Side-chain replacements in a nanobody against a bacterial histidine kinase domain

The surface covered by the binder was a largely helical face of the target, where small and hydrophobic residues lay among asparagines and charged side chains. The target came from a bacterial protein containing the dimerisation/phosphoacceptor domain of a signal transduction histidine kinase, and the binder was a 117-residue nanobody.

Target sequence: MDINIVRHCLHELNNYITGILGYSQLLAKKEMPEDIKTMVEKINLAANKAADAAKKILAEIHNNNERG

Starting nanobody sequence: EVQLVESGGGLVQTGGSLRLSCTASGSDVSPNFIGWYRQVPGTQYELVAGINDGGSTFYEDSVKGRFTISRDNAKNTLYLQMNSLKPEDTGMYYCAGVGSSGRPLSWGQGTQVTVSS

Co-folded model of the target and the binder:
Amino acid sequence: MDINIVRHCLHELNNYITGILGYSQLLAKKEMPEDIKTMVEKINLAANKAADAAKKILAEIHNNNERG
Amino acid sequence: EVQLVESGGGLVQTGGSLRLSCTASGSDVSPNFIGWYRQVPGTQYELVAGINDGGSTFYEDSVKGRFTISRDNAKNTLYLQMNSLKPEDTGMYYCAGVGSSGRPLSWGQGTQVTVSS
């Protein structure tokens, strides 16, 4: 496994998650029924959790490289 | 409870440059996401560029390579450097985002960008 490829892919994943967060704001701007609004908020929360998970993996990869 | 204020718009010729600023006021906010949106009246809003709290960026394809989003945390200010401007970039530009709680922040009032041929 090439760790530099994995690191690059995780950075790209975070960039796409940033786009998902950005597009969810366009949906939230629209007038929507309350059930659709709730779905948009859940998508936003899931995207934030995915970004956090990717950051944790990047941090773990960095710590292992520093140690060894 | 974060207030966003846009500035830096103006009239420029095709090929020109502008730098937009979005200043956040209020206490102690680190948004999960903040970005720039634009609208020509009578059309839909479109996402232009965004940045998350870790520094990851997103650019809409039509502005990629021409616009650069950046952040000065010491000033609580988001910037959009717009180079090689085209008439198609004309519109009202807004900043908006998602707070650390996951809730959408209120949009700002907007700043007008007009690019003449």
């Amino acid at each position: 496994m090439d760790i530099n490829i994995v690191r690059h892919c995780l950075h790209e994943l975070n960039n796409y998650i940033t786009g998902i967060l950005g597009y969810s704001q366009l949906l939230a701007k629209k007038e929507m029924p309350e059930d659709i609004k709730t779905m948009v908020e859940k998508i936003n929360l899931a995207a934030n959790k995915a970004a956090d998970a990717a950051k944790k993996i990047l941090a773990e990869i960095h710590n292992n490289n520093e140690r060894g | 409870e974060v207030q966003l204020v846009e500035s830096g718009g103006g009239l420029v010729q095709t090929g020109g440059s502008l730098r937009l600023s979005c200043t956040a006021s209020g206490s102690d906010v680190s948004p999960n996401f903040i970005g720039w949106y634009r609208q020509v009246p009578g059309t839909q809003y479109e996402l232009v560029a965004g940045i998350n709290d870790g520094g990851s960026t997103f650019y809409e394809d039509s502005v990629k390579g021409r616009f650069t989003i950046s952040r000065d945390n010491a000033k609580n200010t988001l910037y959009l450097q717009m180079n090689s401007l085209k008439p198609e970039d004309t519109g009202m530009y807004y900043c908006a985002g998602v707070g650390s709680s996951g809730r959408p922040l209120s949009w700002g009032q907007g700043t007008q960008v007009t690019v003449s041929s």

All structures and outcomes here were computed, and none was confirmed by experiment. Residues are numbered sequentially along each chain, not by an antibody scheme. Every replacement was made in the binder, on the best design so far, called the current lead. Initially this was the starting nanobody, which met the target with its three CDR loops and several framework residues.

1. The first design combined I51P in CDR2 with G102Q in CDR3. I51 had grazed target T18, and the backbone of G102 had hydrogen-bonded to target N44. Relative to the current lead, the pair weakened the predicted association. No reliable binding arrangement emerged. Proline may have distorted the backbone, or glutamine crowded CDR3, but their effects could not be separated.

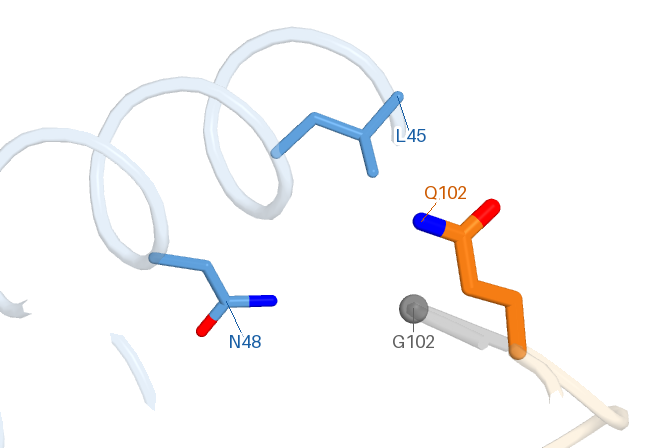
G102Q beside target L45 and N48, with the variant laid onto the earlier pose, the old side chain gray, the new one orange and target residues blue. Here and below, any dashes link polar atoms that lie close in one sampled model; the description keeps to bonds found in a majority of the models.

2. I51F enlarged the same CDR2 residue near target T18, while G97Q replaced a CDR3 glycine whose backbone bonded to target Q25. Together they were predicted to leave the nanobody a poorer binder. Its position on the target became uncertain, perhaps because one or both larger side chains lacked room.

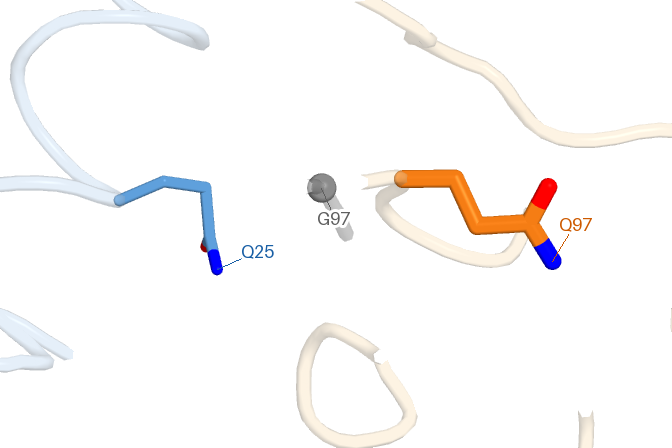
G97Q beside target Q25.

3. F33L shrank a CDR1 residue resting against target T18, L21 and G22, and D53W enlarged a CDR2 residue with no lasting contact. This variant was modelled as engaging the target less strongly than the current lead, and could not be placed reliably. A flat ring can cover the shallow surface over a helical glycine, so losing F33 was a plausible cause, though the tryptophan could also have interfered.

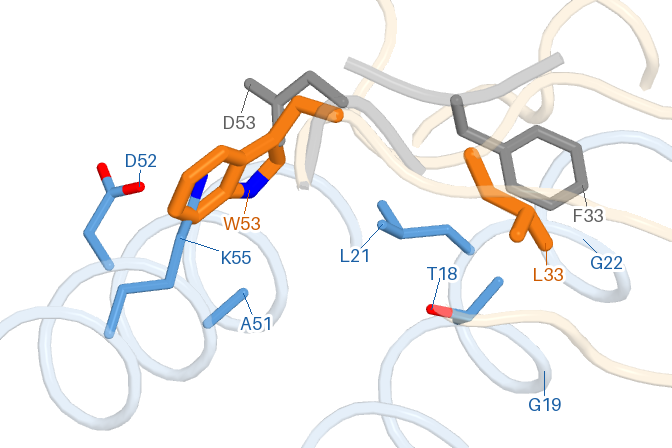
D53W and F33L laid onto the earlier pose, with target T18, L21, G22, D52 and K55.

4. N52A removed a CDR2 amide that lay against target T18 and hydrogen-bonded to it, and G97T added a branched side chain near target Q25. The combination was predicted to weaken binding. The complex was poorly defined, and either the missing polar group or the added bulk might have been responsible.

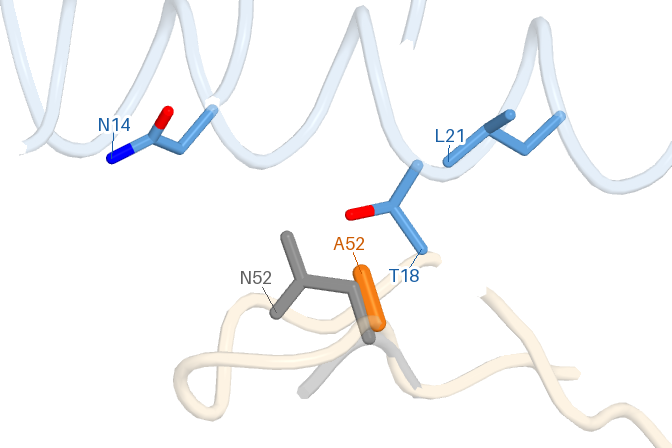
N52A with target N14, T18 and L21.

5. A96W replaced a CDR3 alanine that only brushed target Q25. With this replacement, the nanobody was expected to bind less strongly. No dependable arrangement was found, which suggested that the base of the loop could not accommodate a large, rigid ring.

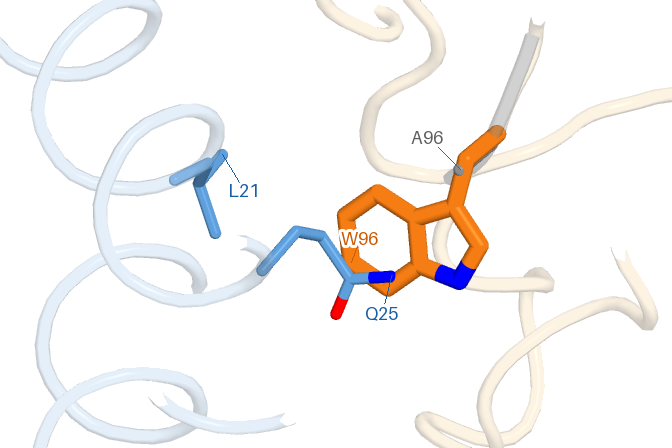
A96W laid onto the earlier pose, with target L21 and Q25.

6. G54Y replaced a CDR2 glycine that had no regular contact with the target. It improved predicted binding, and the design became the current lead. The tyrosine lay against target A51, D52 and K55 and hydrogen-bonded to D52. It probably suited this patch because its ring could cover alanine and the hydrocarbon stem of lysine while its hydroxyl met the carboxylate.

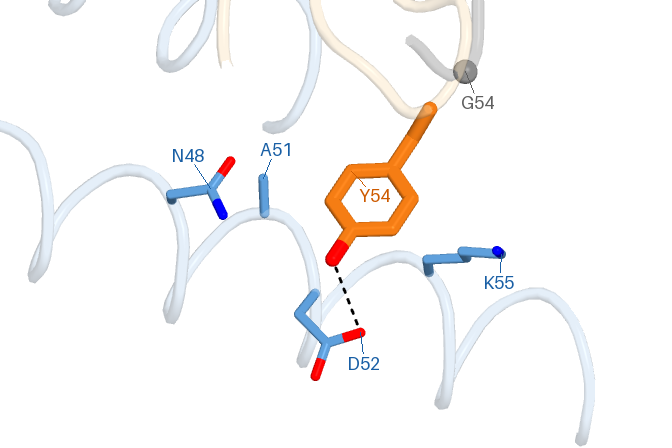
G54Y with target N48, A51, D52 and K55.

7. Y54D exchanged that tyrosine, with its contacts to target A51, D52 and K55, for aspartate. Relative to the current lead, it greatly weakened the predicted association, and the binder had no well-defined position. Aspartate offered little covering surface, and any attraction to target K55 was probably offset by repulsion from target D52.

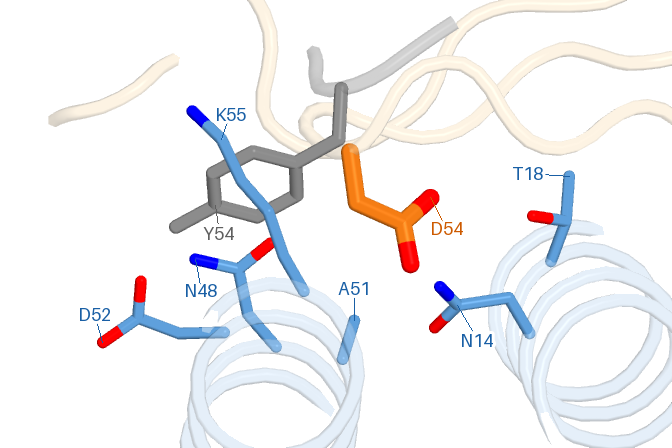
Y54D laid onto the earlier pose, with target A51, D52 and K55.

8. T57V removed a hydroxyl from a CDR2 residue in light contact with target N15 and T18, and G97F added a ring where the backbone bonded to target Q25. The pair was predicted to make a much poorer binder, with no trustworthy model of the complex. Every replacement of G97 had now accompanied a loss, hinting at tight space, although none was tested alone.

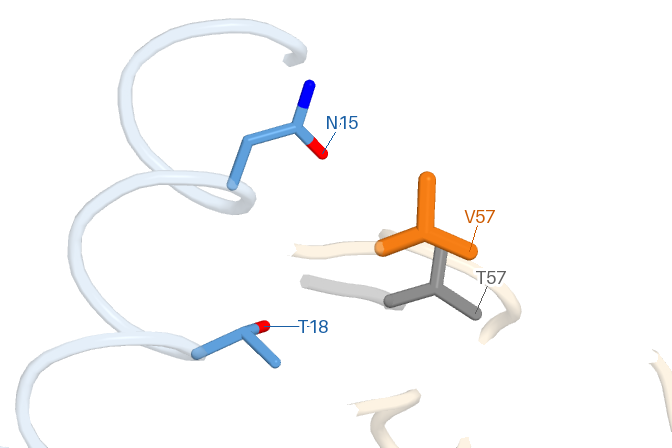
T57V with target N15 and T18.

9. N52F, S101R and G102S were introduced together. N52 had hydrogen-bonded to target T18, S101 in CDR3 had skimmed target E41 and L45, and the G102 backbone had bonded to target N44. The variant engaged the target less strongly in the prediction, and its placement was unresolved. Phenylalanine could not supply the side-chain hydrogen bond of asparagine, but that was only one possible cause.

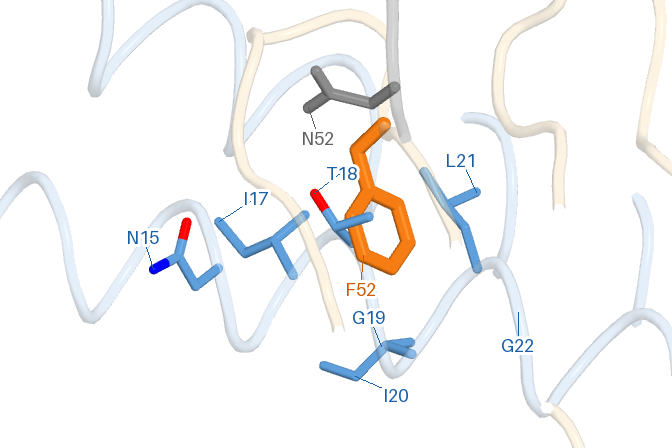
N52F laid onto the earlier pose, with target N15, T18 and L21.

10. S56T added a methyl group to a CDR2 serine that touched target N14 and bonded through its backbone to target T18. This was predicted to weaken binding, and no convincing arrangement remained. Such sensitivity to a small branch suggested that the loop ran very close to the helix.

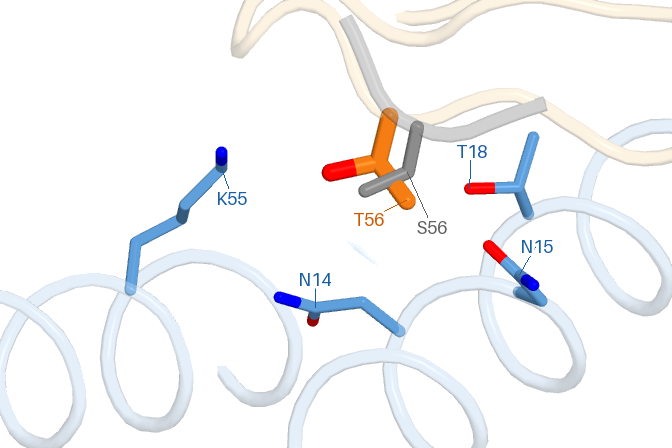
S56T with target N14, N15, T18 and K55.

11. Y54G removed the ring from target A51, D52 and K55, T57I altered the light contact with target N15 and T18, and P104R replaced a CDR3 proline resting on target A28. So altered, the nanobody was expected to bind far less strongly, and it could not be positioned with confidence. Losing the tyrosine probably contributed, but the starting design had adopted a defined position with G54, so the other replacements may also have hurt.

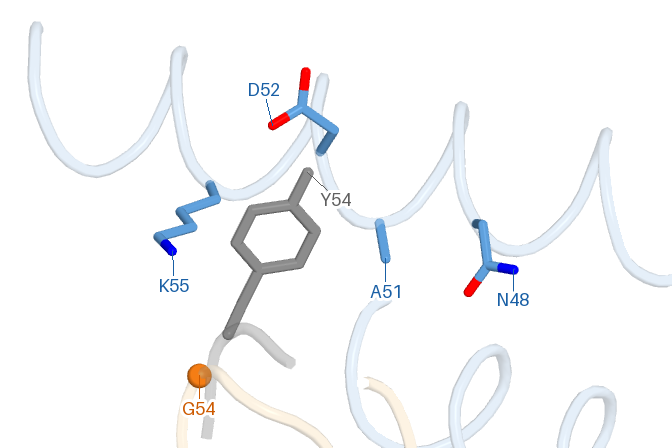
Y54G with target N48, A51, D52 and K55.

12. S56G removed the serine side chain beside target N14, and V98I lengthened a CDR3 valine touching target N44. The pair greatly improved predicted binding and was carried into the current lead. G56 kept the backbone bond to target T18, binder N52 gained a hydrogen bond to target N14, and I98 reached target L21 and Q25 as well as N44. Glycine may have let CDR2 settle closer while isoleucine filled a gap, though neither was tested separately.

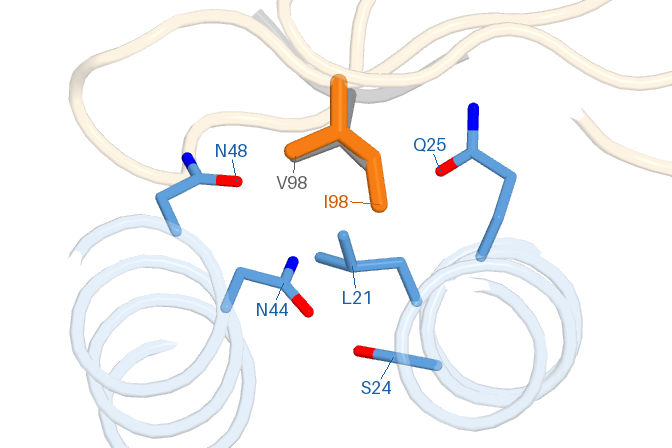
V98I with target L21, Q25 and N44.

13. G102L replaced the glycine whose backbone bonded to target N44. Relative to the current lead, it weakened the predicted association. Leucine touched target N48, but the N44 bond disappeared, as did a contact between framework W107 and target Q25. The side chain may have shifted CDR3 at a cost greater than its new contact repaid.

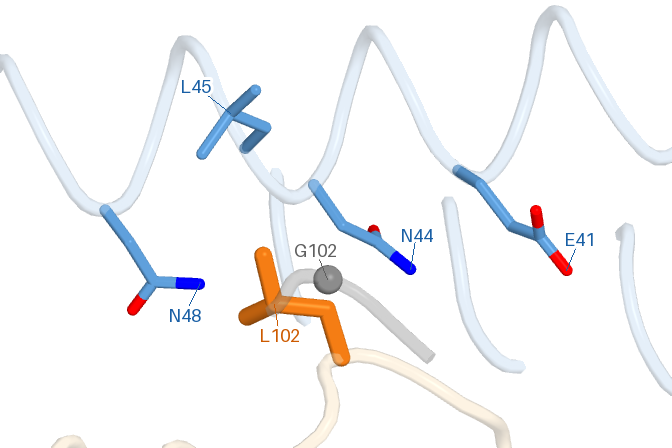
G102L with target E41, N44, L45 and N48.

14. N32S, F58V and S100R altered all three loops. N32 had rested against target N48, F58 had covered target T18, G19 and Y23, and S100 had grazed target L45 and N48. The combination was predicted to make a better binder and became the current lead. S32 and the R100 backbone hydrogen-bonded to target N48, and the arginine formed a salt bridge with target D52, while V58 kept T18 and G19 but lost Y23. The polar gains plausibly outweighed that loss, although no single replacement could be credited.

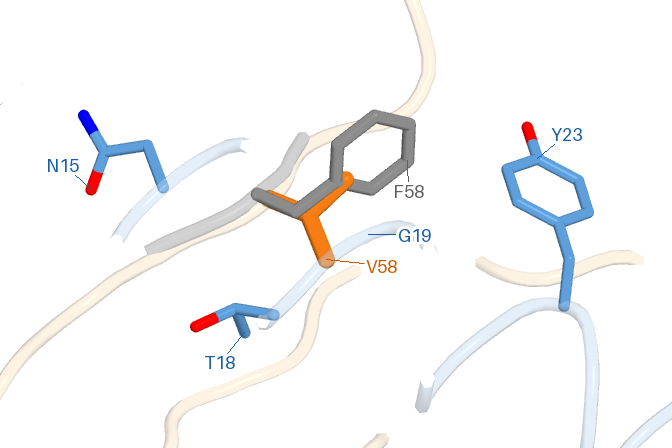
F58V with target N15, T18, G19 and Y23.

15. D53S removed a negative charge from a CDR2 position without steady target contact. The variant was modelled as engaging the target about as strongly as the current lead, which was retained. Serine also stayed clear of the target, so the charge there appeared to matter little.

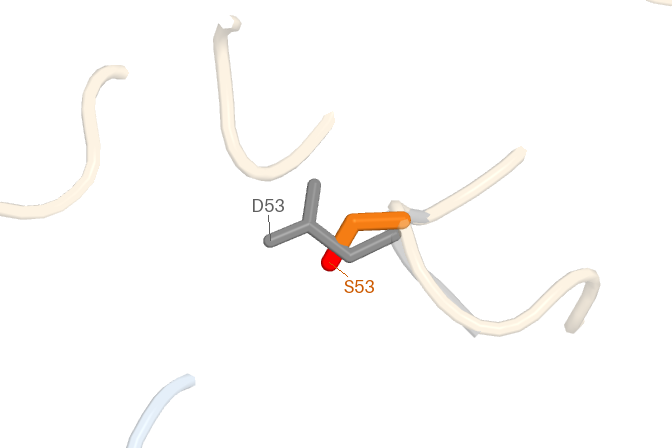
D53S, with no target residue close enough to be drawn.

16. Y54W, G56Y and G102T came together. Y54 had contacted target N14, A51, D52 and K55, while the backbones of G56 and G102 had bonded to target T18 and N44, respectively. The set was predicted to weaken binding greatly. T102 kept the N44 bond and touched target L45, and Y56 reached target H11, N14 and N15 but lost the T18 bond. W54 retained only K55. The bond from binder N52 to target N14 vanished, as did those from the G99 and R100 backbones to target N48, suggesting that added bulk had displaced the loops.

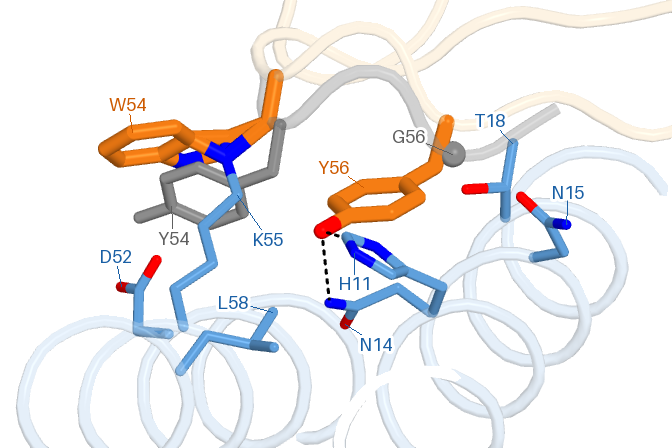
G56Y and Y54W with target H11, N14, N15, D52 and K55.

17. I51Q, N52S and G56H all altered CDR2 near target T18, which I51 had brushed and N52 and G56 had hydrogen-bonded. N52 had also bonded to target N14. With these replacements, the nanobody was expected to bind much less strongly. Q51 remained marginal, and S52 touched T18 without either hydrogen bond. H56 bonded to target H11 and touched N14 and N15, but the backbone bonds from position 56 to T18 and from binder T57 to N15 were lost. The new contacts, including one from W107 to target L26, apparently could not replace that network.

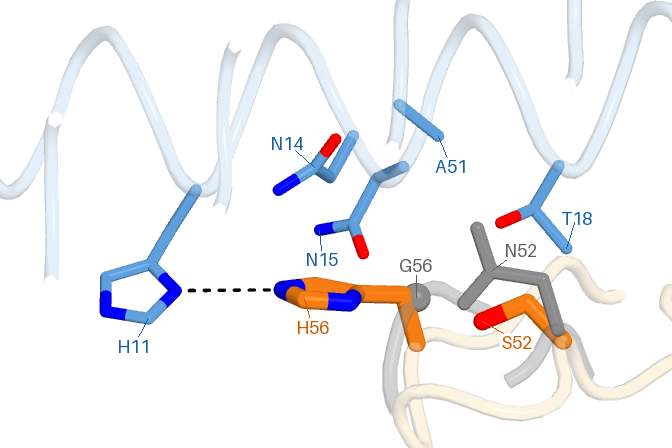
G56H and N52S with target H11, N14, N15 and T18.

18. P31L replaced a CDR1 proline that had no persistent target contact. It hardly moved predicted binding, and the current lead stayed. Leucine made no lasting contact either, consistent with a position outside the interface.

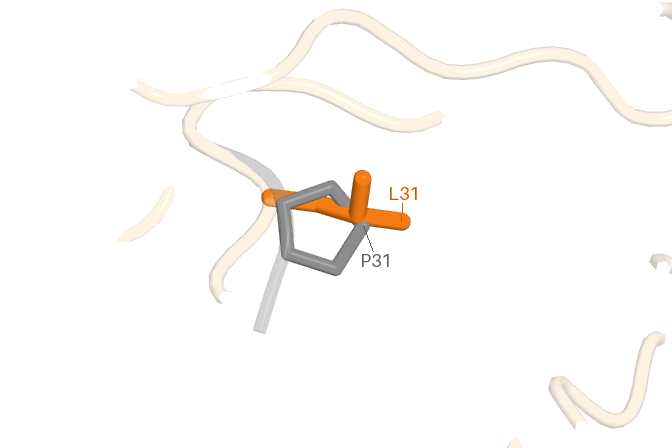
P31L, with no target residue near enough to be shown.

19. S32Q, G56A and A96K enlarged three small residues. S32 had hydrogen-bonded to target N48, the G56 backbone had bonded to target T18, and A96 had rested against target Q25. Relative to the current lead, they greatly weakened the predicted association. K96 gained hydrogen bonds to Q25, but Q32 merely touched N48, and A56 touched target N14 without the T18 bond. Binder N52 lost its N14 bond and its close fit against T18, and framework Y45 left target K29. Even a methyl at position 56 may have crowded CDR2, though the other replacements could share the blame.

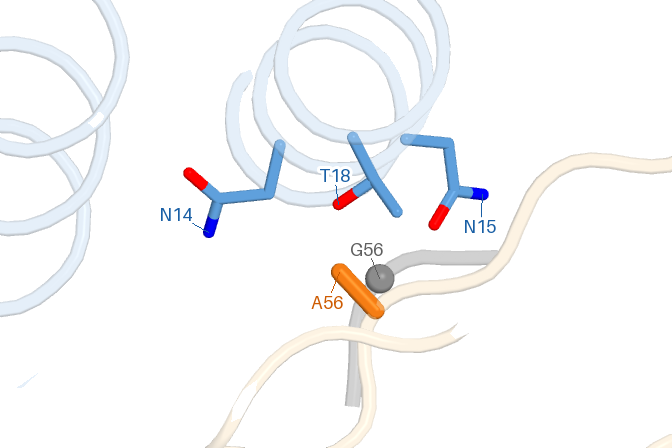
G56A with target N14, N15 and T18.

The best design overall was design 14, carrying N32S, G54Y, S56G, F58V, V98I and S100R. It was predicted to bind far better than the starting nanobody, with moderate confidence in the modelled interface.

Final nanobody sequence: EVQLVESGGGLVQTGGSLRLSCTASGSDVSPSFIGWYRQVPGTQYELVAGINDYGGTVYEDSVKGRFTISRDNAKNTLYLQMNSLKPEDTGMYYCAGIGRSGRPLSWGQGTQVTVSS

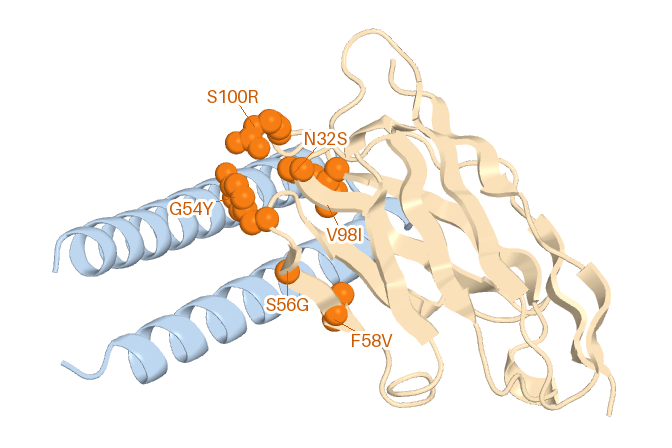
The final complex, with the target pale blue, the binder pale orange and side chains differing from the start as orange spheres.

The predictions favored a binder that covered the target stretch from T18 to K29 with aromatic and aliphatic side chains: F33, L47 and V58, with Y37, Y45 and W107 alongside. Apart from positions 33 and 58, these went untested. The clearest single preference was tyrosine at binder position 54, against target A51, D52 and K55. Support from combined replacements extended to isoleucine at 98 for target L21, Q25 and N44, serine at 32 for target N48, and arginine at 100 for target D52.

The predictions also favored close backbone approach and the hydrogen bonds it allowed: glycine at binder positions 56, 97 and 102, alanine at 96, and asparagine at 52 to pair with target N14 and T18. Positions 31 and 53 tolerated leucine and serine without benefit. They disfavored an acid at 54, added bulk at the close-fitting positions, and new side-chain contacts gained at the expense of existing hydrogen bonds.